A redoxin's active-site face is a mixed surface for a binder to cover. Greasy and aromatic side chains sit beside exposed loop backbone, whose polar groups are left unsatisfied if nothing pairs with them. A good partner has to bury the first and hydrogen-bond to the second, on a fairly shallow patch. The target here is NrdH-redoxin from the Parcubacteria group, a small protein of the family that carries a pair of redox-active cysteines in a CxxC motif. The binder is a 91-residue helical minibinder.

Target, NrdH-redoxin: MEQNKIEQKHKVIVYTTPTCPYCVTLKAFLDEHQIPYEHKDASDPQVQQEMFVKCQCFSVPVIDIDGKIIVGFNRQEICTALDIKE

Starting binder: SNFFDRLRRNPRARRLYRRLRRRVLRRARRYPRLPEEAPGGPADRIMRRIMEAGEEEIERIAREAERLVDRELEEHPGAIINFFANYPPDD

The predicted pose of the binder on its target:
């Protein structure tokens, strides 16, 4: 899939599991705002280790925006980090 | 995962974790609709407290852990219910 946008402004990584309700909410939020992101499956032990290094946590979702780690679905912090006004 | 491997190796901590999970899931009935947001941290703080406790200290902190769970559940029901429903110990 080619991106026809002017410029991607943020490097976004999300850590989720398939059945986590707030993980579904986070992905829907990012899709609604057309934010590109890399998805990592937190059920994978290697991904769990990566999460633990970044935030010393194992709860999902986690979103990494340009190196800023936000644990859980915190709409206001995510909007601030992504420069989204609501 | 490192957390669940440690629980498997510490029977007293595993029993406390199961008690806390059962406590949360029973009280989850009071939250038929979860809040739209679930700021992170609450469950991780509780579990870190348990993992840092020594074997003899587990019984001493059990009431503290229950009080912490009750407080965090009241303040952060989405985060606490999301964690305890999705991360059961290996049985």
């Amino acid at each position: 899939m080619e991106q026809n946008k002017i410029e991607q402004k943020h490097k976004v990584i999300v850590y989720t599991t398939p059945t986590c309700p707030y993980c579904v909410t986070l992905k829907a939020f990012l899709d609604e705002h057309q934010i590109p992101y890399e998805h990592k499956d937190a059920s994978d032990p290697q991904v769990q280790q990566e999460m633990f290094v970044k935030c010393q946590c194992f709860s999902v979702p986690v979103i990494d925006i340009d190196g800023k780690i936000i644990v859980g679905f915190n709409r206001q912090e995510i909007c601030t980090a992504l420069d989204i006004k609501e | 995962s490192n957390f669940f491997d440690r629980l498997r190796r510490n029977p007293r901590a595993r029993r406390l974790y199961r008690r806390l999970r059962r406590r949360v899931l029973r009280r989850a009935r009071r939250y038929p609709r979860l809040p739209e947001e679930a700021p992170g941290g609450p469950a991780d703080r509780i579990m870190r407290r348990i993992m840092e406790a020594g074997e003899e200290e587990i019984e001493r902190i059990a009431r503290e852990a229950e009080r912490l769970v009750d407080r965090e559940l009241e303040e952060h029901p989405g985060a606490i219910i999301n964690f305890f429903a999705n991360y059961p110990p290996d049985d």

The site gathers the target's T17, T19, C20, P21 and Y22 around the motif, then C57, F58, S59 and V60, and then V71, G72 and F73. Every structure and every verdict below was computed; none was measured, and whether any of these designs binds in reality is unknown.

The first round made three changes, E36K/D44N/N86S, and the calculation strongly favored the result, which became the parent sequence. E36, in a loop, had only brushed the target's Y22, T25, F73 and R75, and K36 touched little more than Y22 and F73. D44, in helix 3, had used its side chain to hydrogen-bond to S59 and to the backbone of F58; N44 held no steady contact. N86, near the end of helix 5, had rested on C20. S86 stayed there and added hydrogen bonds from its own backbone to T17 and T19. Those new bonds may have helped, but the three changes were not separated.

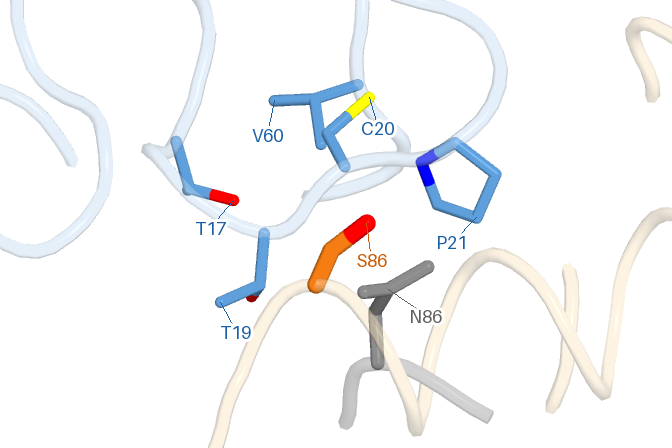
Close-up of N86S, with the old side chain gray, the new one orange and the target's T17, T19, C20, P21 and V60 blue. Each close-up shows one of several predicted models, with close polar atoms joined by dashes; the discussion ignores those that don't recur across predictions.

The second round combined R8E/A38H/Y87S, and computed binding went down sharply, so the parent sequence stood. In the parent, R8 of helix 1 lay on the target's P45 and hydrogen-bonded to Q48, A38 made slight contact with V71 and G72, and Y87 covered T17, A42, F58 and V60 while its side chain hydrogen-bonded to the backbone of F58. The variant could not be placed reliably. Serine has no ring to cover that patch, a likely part of the loss, though the blame cannot be divided.

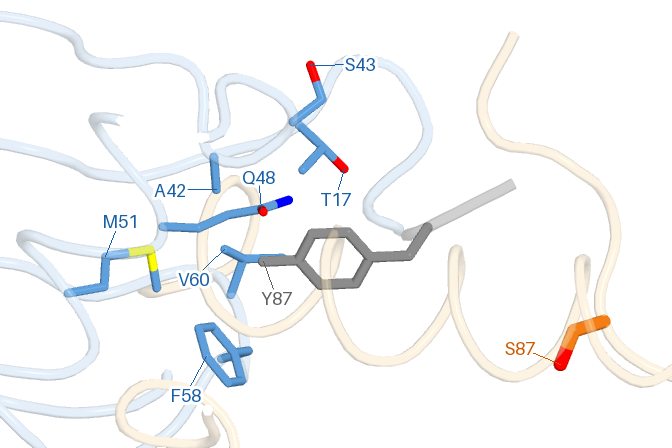
Close-up of Y87S, the variant laid onto the earlier design's pose, with the target's T17, A42, S43, Q48, M51, F58 and V60.

Next came I80V/A85L/S86N, all in helix 5. The model rated this far less likely to bind, and the parent sequence was kept. I80 had no steady contact with the target. A85 hydrogen-bonded through its backbone to T19 and sat against P21, next to S86 with its own backbone bonds to T17 and T19. No dependable pose came back for the variant. Leucine is much larger than alanine and may have crowded this close contact, but the round does not isolate it.

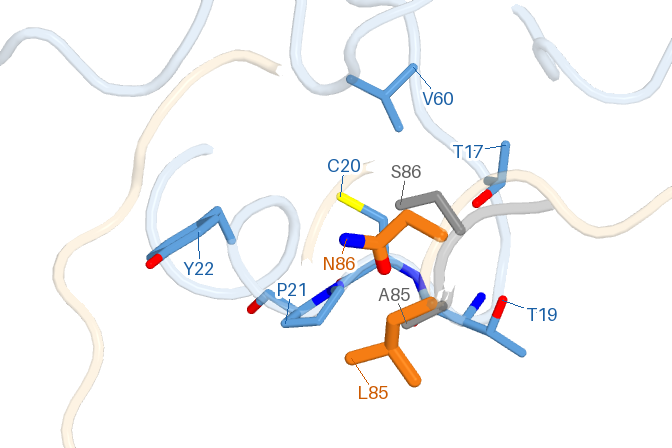
Close-up of S86N and A85L, the variant laid onto the earlier design's pose, with the target's T17, T19, C20, P21, Y22 and V60.

The fourth round made one change, G40V, at the start of helix 3. It was strongly disfavored by the calculation and was not carried forward. G40 had only grazed the target's S59, whereas V40 lay against V71, and the binder's E37 gained a hydrogen bond to the backbone of R75. These contacts look like improvements, so they do not explain the verdict.

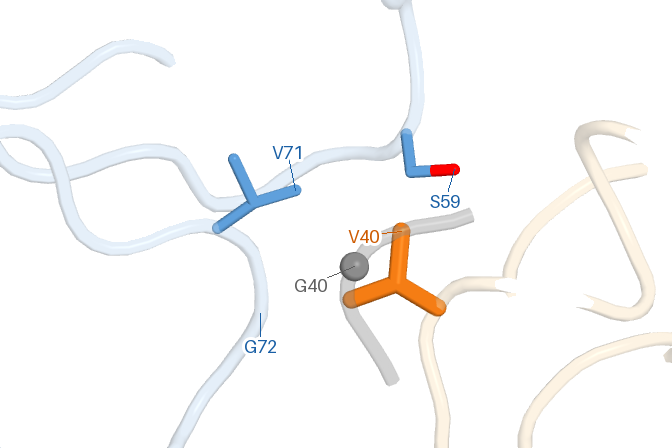
Close-up of G40V, the old binder laid onto the new pose, with the target's S59, V71 and G72.

F4Q, in helix 1, was the single change of the fifth round. Computed binding fell steeply, leaving the parent sequence as it was. F4 had been lying against the target's Q48 and F58; with Q4 the model settled on no clear arrangement. The probable reason is that glutamine gives up the aromatic, water-avoiding surface that suits F58.

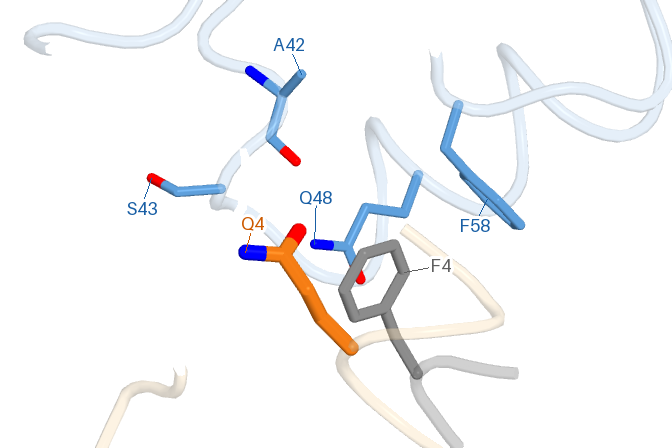
Close-up of F4Q, the variant laid onto the earlier design's pose, with the target's A42, S43, Q48 and F58.

The sixth round changed A38V, in the loop before helix 3. The variant was favored by the calculation, by a plain margin, and became the new parent sequence. A38 had scarcely reached the target's V71 and G72. V38 rested on Y22, G72 and F73 and paired backbone to backbone with F73, and E37 gained a hydrogen bond to the backbone of R75. Valine's larger nonpolar side chain probably suits this greasy stretch better than alanine's.

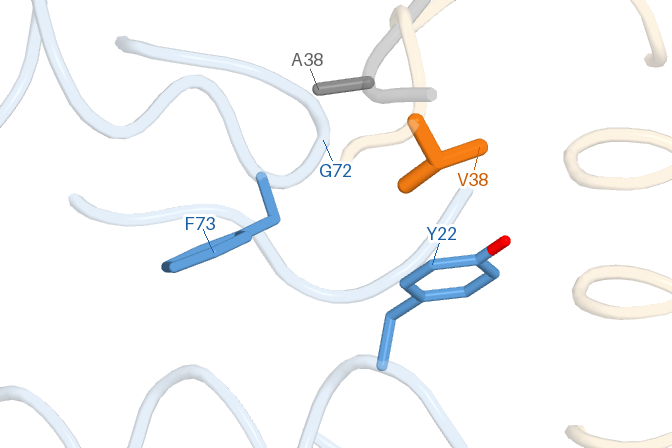
Close-up of A38V, the old binder laid onto the new pose, with the target's Y22, G72 and F73.

E37Q/V38I/F83A followed, and by the model this combination was much less likely to bind; the parent sequence stayed. E37 had touched the target's F73 and R75 and hydrogen-bonded to the backbone of R75, V38 held the contacts just described, and F83 of helix 5 made slight contact with F58 and S59. The variant's placement was too uncertain to read. E37Q removes a negative charge facing R75, which may have cost something, but any of the three could be responsible.

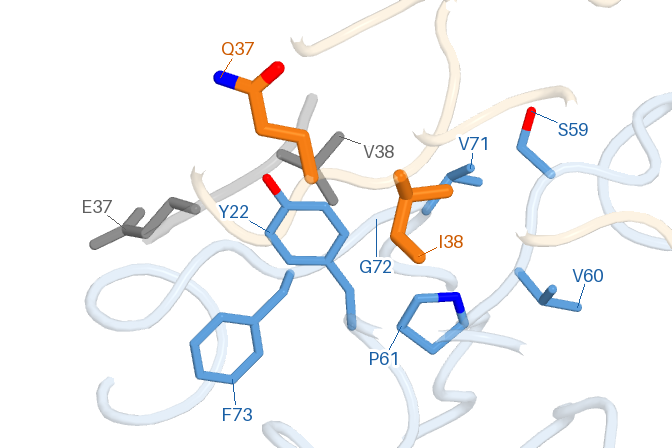
Close-up of V38I and E37Q, the variant laid onto the earlier design's pose, with the target's Y22, S59, V60, P61, V71, G72 and F73.

In the eighth round G40V was made again, now beside V38. The calculation once more disfavored it strongly, and it was set aside. V40 lay on the target's C57 and V71, where G40 had only skimmed V71 and G72. K36 gained contacts with Y22 and T25 and a backbone pairing with F73. Against that, N2 lost a hydrogen bond to Q49 and its contact with F52, and R8 came away from P45. Whether those losses outweigh the gains cannot be read from the contacts.

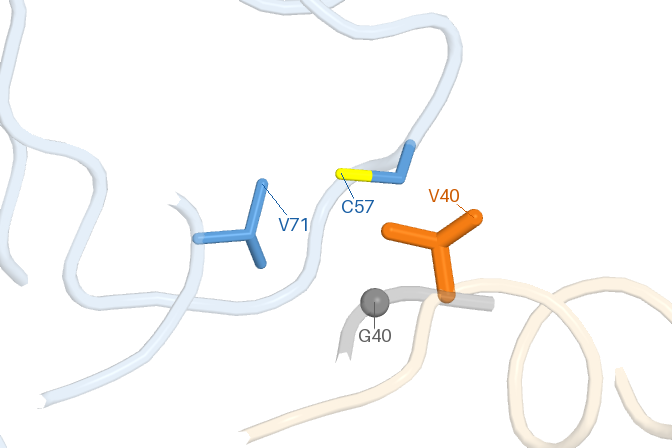
Close-up of G40V, the old binder laid onto the new pose, with the target's C57 and V71.

The ninth round joined P35V/G41I/N82Q. Computed binding dropped heavily and the parent sequence was retained. P35 hydrogen-bonded to the target's Y22 through its backbone, G41 had no steady contact, and N82 lay on Y22 while its side chain hydrogen-bonded to the backbones of Y22 and V60. The model offered no convincing pose for the variant. Glutamine keeps the amide but is longer, so it may not fit the same spot; the grouping leaves this open.

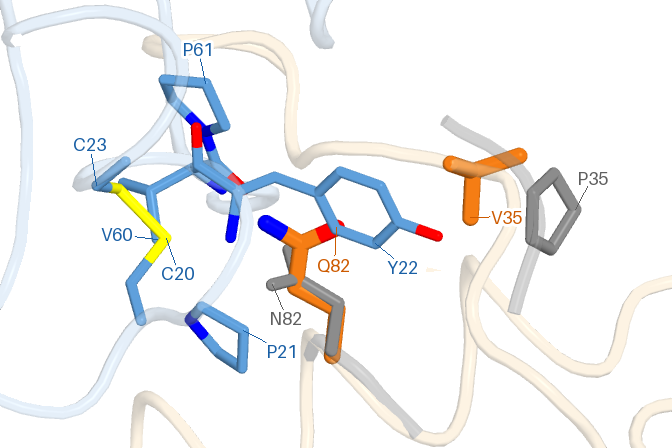
Close-up of N82Q and P35V, the variant laid onto the earlier design's pose, with the target's C20, P21, Y22, C23, V60 and P61.

G41E stood alone in the tenth round. The variant was less likely to bind, by the model, though the drop was smaller than in most of the unfavorable rounds, and the parent sequence was unchanged. Neither G41 nor E41, in helix 3, held a steady contact with the target, so the interface does not account for the result.

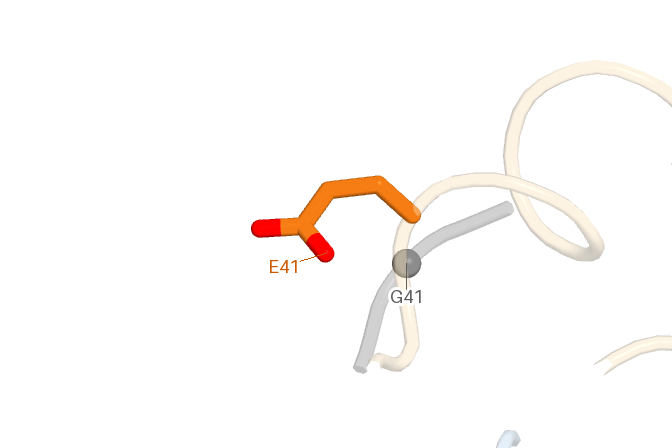
Close-up of G41E, where no target residue is close enough to be drawn.

The eleventh round paired G40V/A65V. Computed binding went up by a plain margin, and the pair became the parent sequence. V40 again lay against the target's C57 and V71, and K36 now touched Y22 and T25 and hydrogen-bonded to T25, while N2 and F3 gave up some contacts. Position 65, in helix 4, touched nothing on the target before or after. Since G40V alone had been disfavored on this same parent, A65V made the difference in V40's presence, perhaps from within the binder. A65V by itself was not tried.

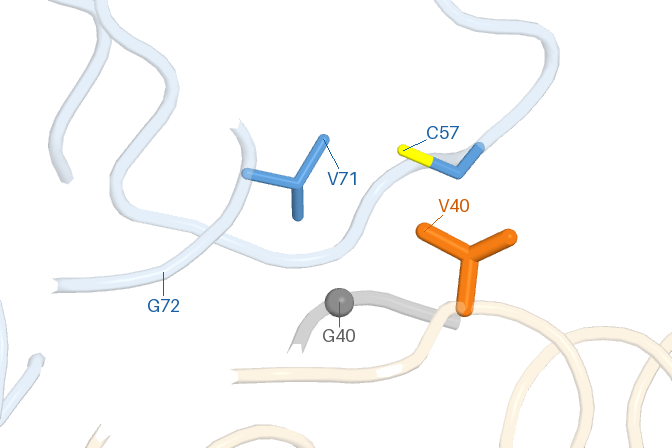
Close-up of G40V, with the target's C57, V71 and G72.

Y87F was the twelfth round's only change, in the loop after helix 5. It was strongly disfavored by the calculation, and Y87 stayed in the parent sequence. F87 still covered the target's T17 and F58 and also reached V60, but the side-chain hydrogen bond to the backbone of F58 was gone. Phenylalanine lacks tyrosine's hydroxyl, so that lost bond is the likeliest cause.

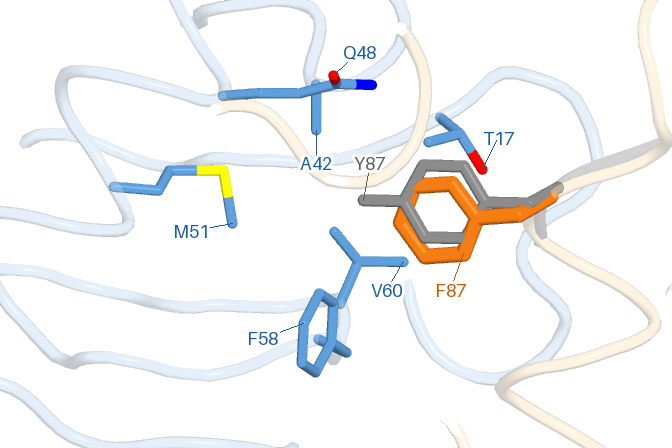
Close-up of Y87F, with the target's T17, A42, Q48, M51, F58 and V60.

The thirteenth round made E37R/V38I, and computed binding fell far below that of the parent sequence, which was kept. E37 now lay against the target's N74, and V38 against Y22, V71 and G72. The variant had no pose firm enough to interpret. E37R reverses a charge close to R75, and repulsion there is possible, but V38I changed at the same time.

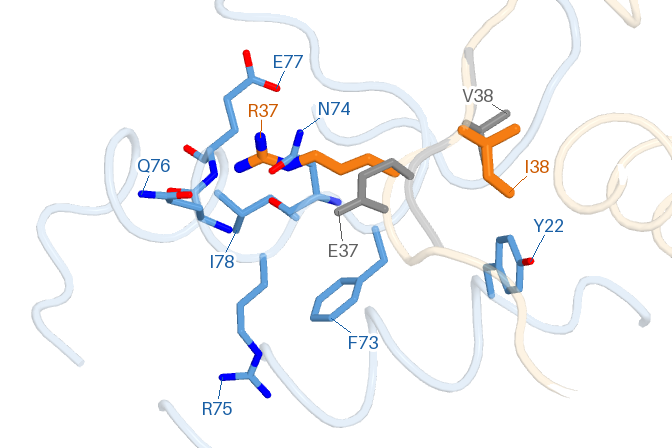
Close-up of V38I and E37R, the variant laid onto the earlier design's pose, with the target's Y22, F73, N74, R75, Q76, E77 and I78.

F4H/R8V/P35V came next. By the model the triple was much less likely to bind, so nothing was carried forward. F4 had packed against the target's Q48 and F58, R8 had lightly touched P45 and Q48, and P35 had kept its backbone hydrogen bond to Y22. The variant's position was unresolved. Histidine is more polar than phenylalanine, a plausible handicap beside F58, though not an isolated one.

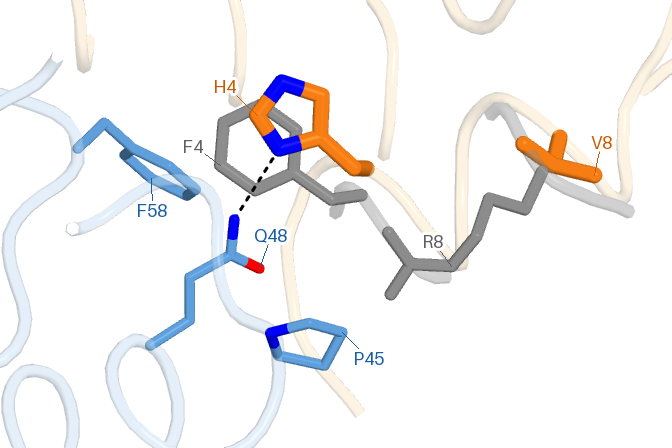
Close-up of F4H and R8V, with the target's P45, Q48 and F58.

The fifteenth round held R8Q/L34E/S86A. The calculation disfavored it strongly, and the parent sequence stood. R8 and L34 had each made only slight contact, with P45 and Q48 and with Y22 respectively, while S86 sat on C20 with backbone hydrogen bonds to T17 and T19. No trustworthy pose emerged. L34E puts a charge beside an aromatic residue, which may have hurt, but the three effects are entangled.

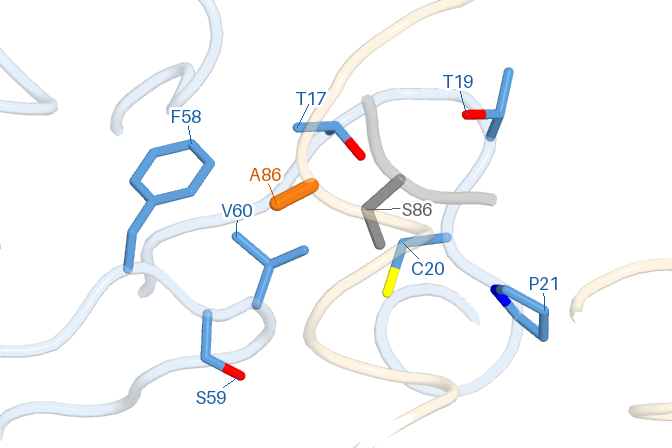
Close-up of S86A, with the target's T17, T19, C20, P21, F58, S59 and V60.

R8L/V40A made up the sixteenth round. Computed binding went down by a wide margin, and both residues stayed as they were in the parent sequence. L8 had no steady contact. A40 still touched the target's C57 but no longer V71, as its smaller side chain would suggest. K36 also lost its contact with Y22 and its hydrogen bond to T25, while F3 regained F58. The two changes share the outcome.

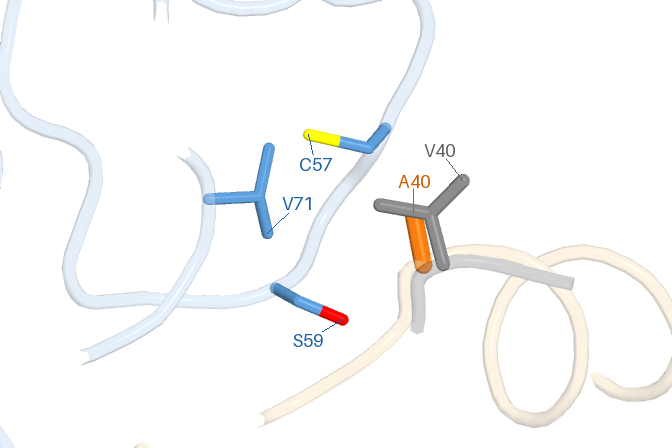
Close-up of V40A, with the target's C57, S59 and V71.

The seventeenth round brought F4E/E37D/Y87K, strongly disfavored by the calculation and not adopted. It altered F4 on the target's Q48 and F58, E37 on N74, and Y87 on T17 and F58. The model could not place the variant with confidence. Two aromatic residues gave way to charged ones near F58, which probably weakened the greasy contact, though their shares are unknown.

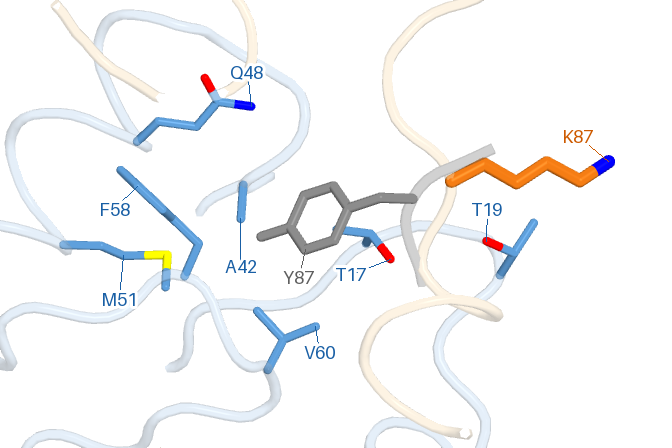
Close-up of Y87K, the variant laid onto the earlier design's pose, with the target's T17, T19, A42, Q48, M51, F58 and V60.

The eighteenth round made N2Q/K36L, and by the model binding became far less likely; the parent sequence was again retained. N2 had rested on the target's F58. K36 had lain along Y22, T25 and F73, hydrogen-bonded to T25 and paired backbone to backbone with F73. The variant's pose was not reliable. Leucine cannot make the side-chain hydrogen bond to T25, a likely cost, but N2Q was present too.

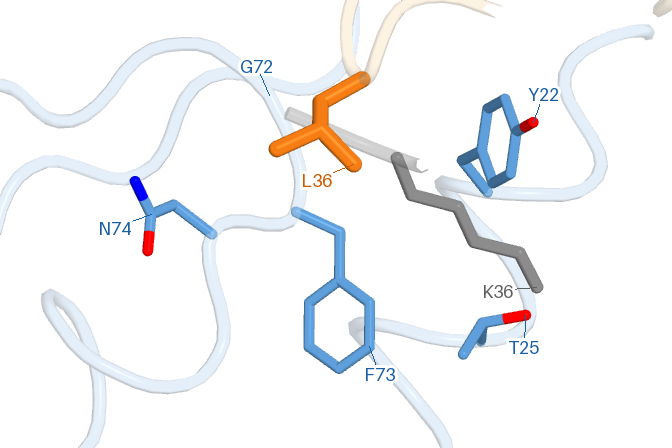
Close-up of K36L, with the target's Y22, T25, G72, F73 and N74.

The best design was therefore the parent sequence from the eleventh round. It differs from the start by E36K, A38V, G40V, D44N, A65V and N86S, and the calculation strongly favored it over the starting binder.

Final binder: SNFFDRLRRNPRARRLYRRLRRRVLRRARRYPRLPKEVPVGPANRIMRRIMEAGEEEIERIAREVERLVDRELEEHPGAIINFFASYPPDD

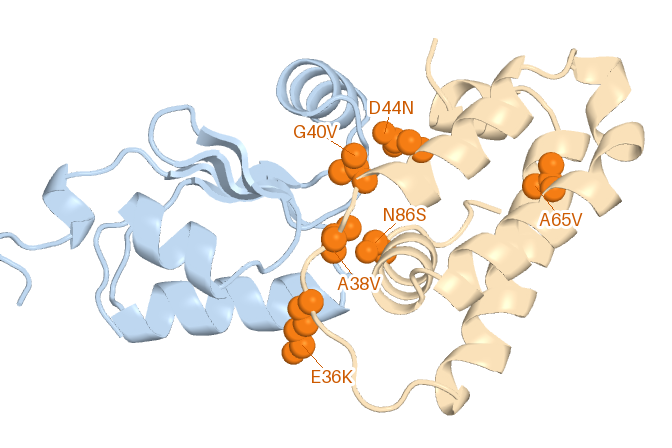
The whole final complex, with the target pale blue, the binder pale orange and the side chains that differ from the start shown as orange spheres.

The predictions favor a binder that meets this target's F58 with aromatic side chains. Position 87 wants tyrosine, both ring and hydroxyl: losing the hydroxyl alone was costly, and serine and lysine fared badly in combinations. Position 4 wants phenylalanine; glutamine failed alone, and histidine and glutamate failed in company.

Beside Y22, V71 and G72, position 38 wants a compact nonpolar side chain. Valine beat alanine in a clean comparison, while isoleucine and histidine appeared only in unfavorable groups. Valine at position 40 is favored only with V65 behind it, a reminder that a better-looking contact can depend on a residue far from the interface.

Other lessons are less certain. K36, N44 and S86 arrived together in a strongly favored round, and in the final model K36 hydrogen-bonds to T25, N44 to the backbone of Q56, and S86, through its own backbone, to T17 and T19. Later replacements of K36 and S86 were disfavored, but always alongside other changes. The same doubt covers R8, P35, E37 and N82, which are best left alone until tested singly. G41 should not become glutamate. Above all, the predictions advise against trading the aromatic residues near F58 for polar or charged ones, and against dropping side chains that hydrogen-bond to the target's exposed backbone.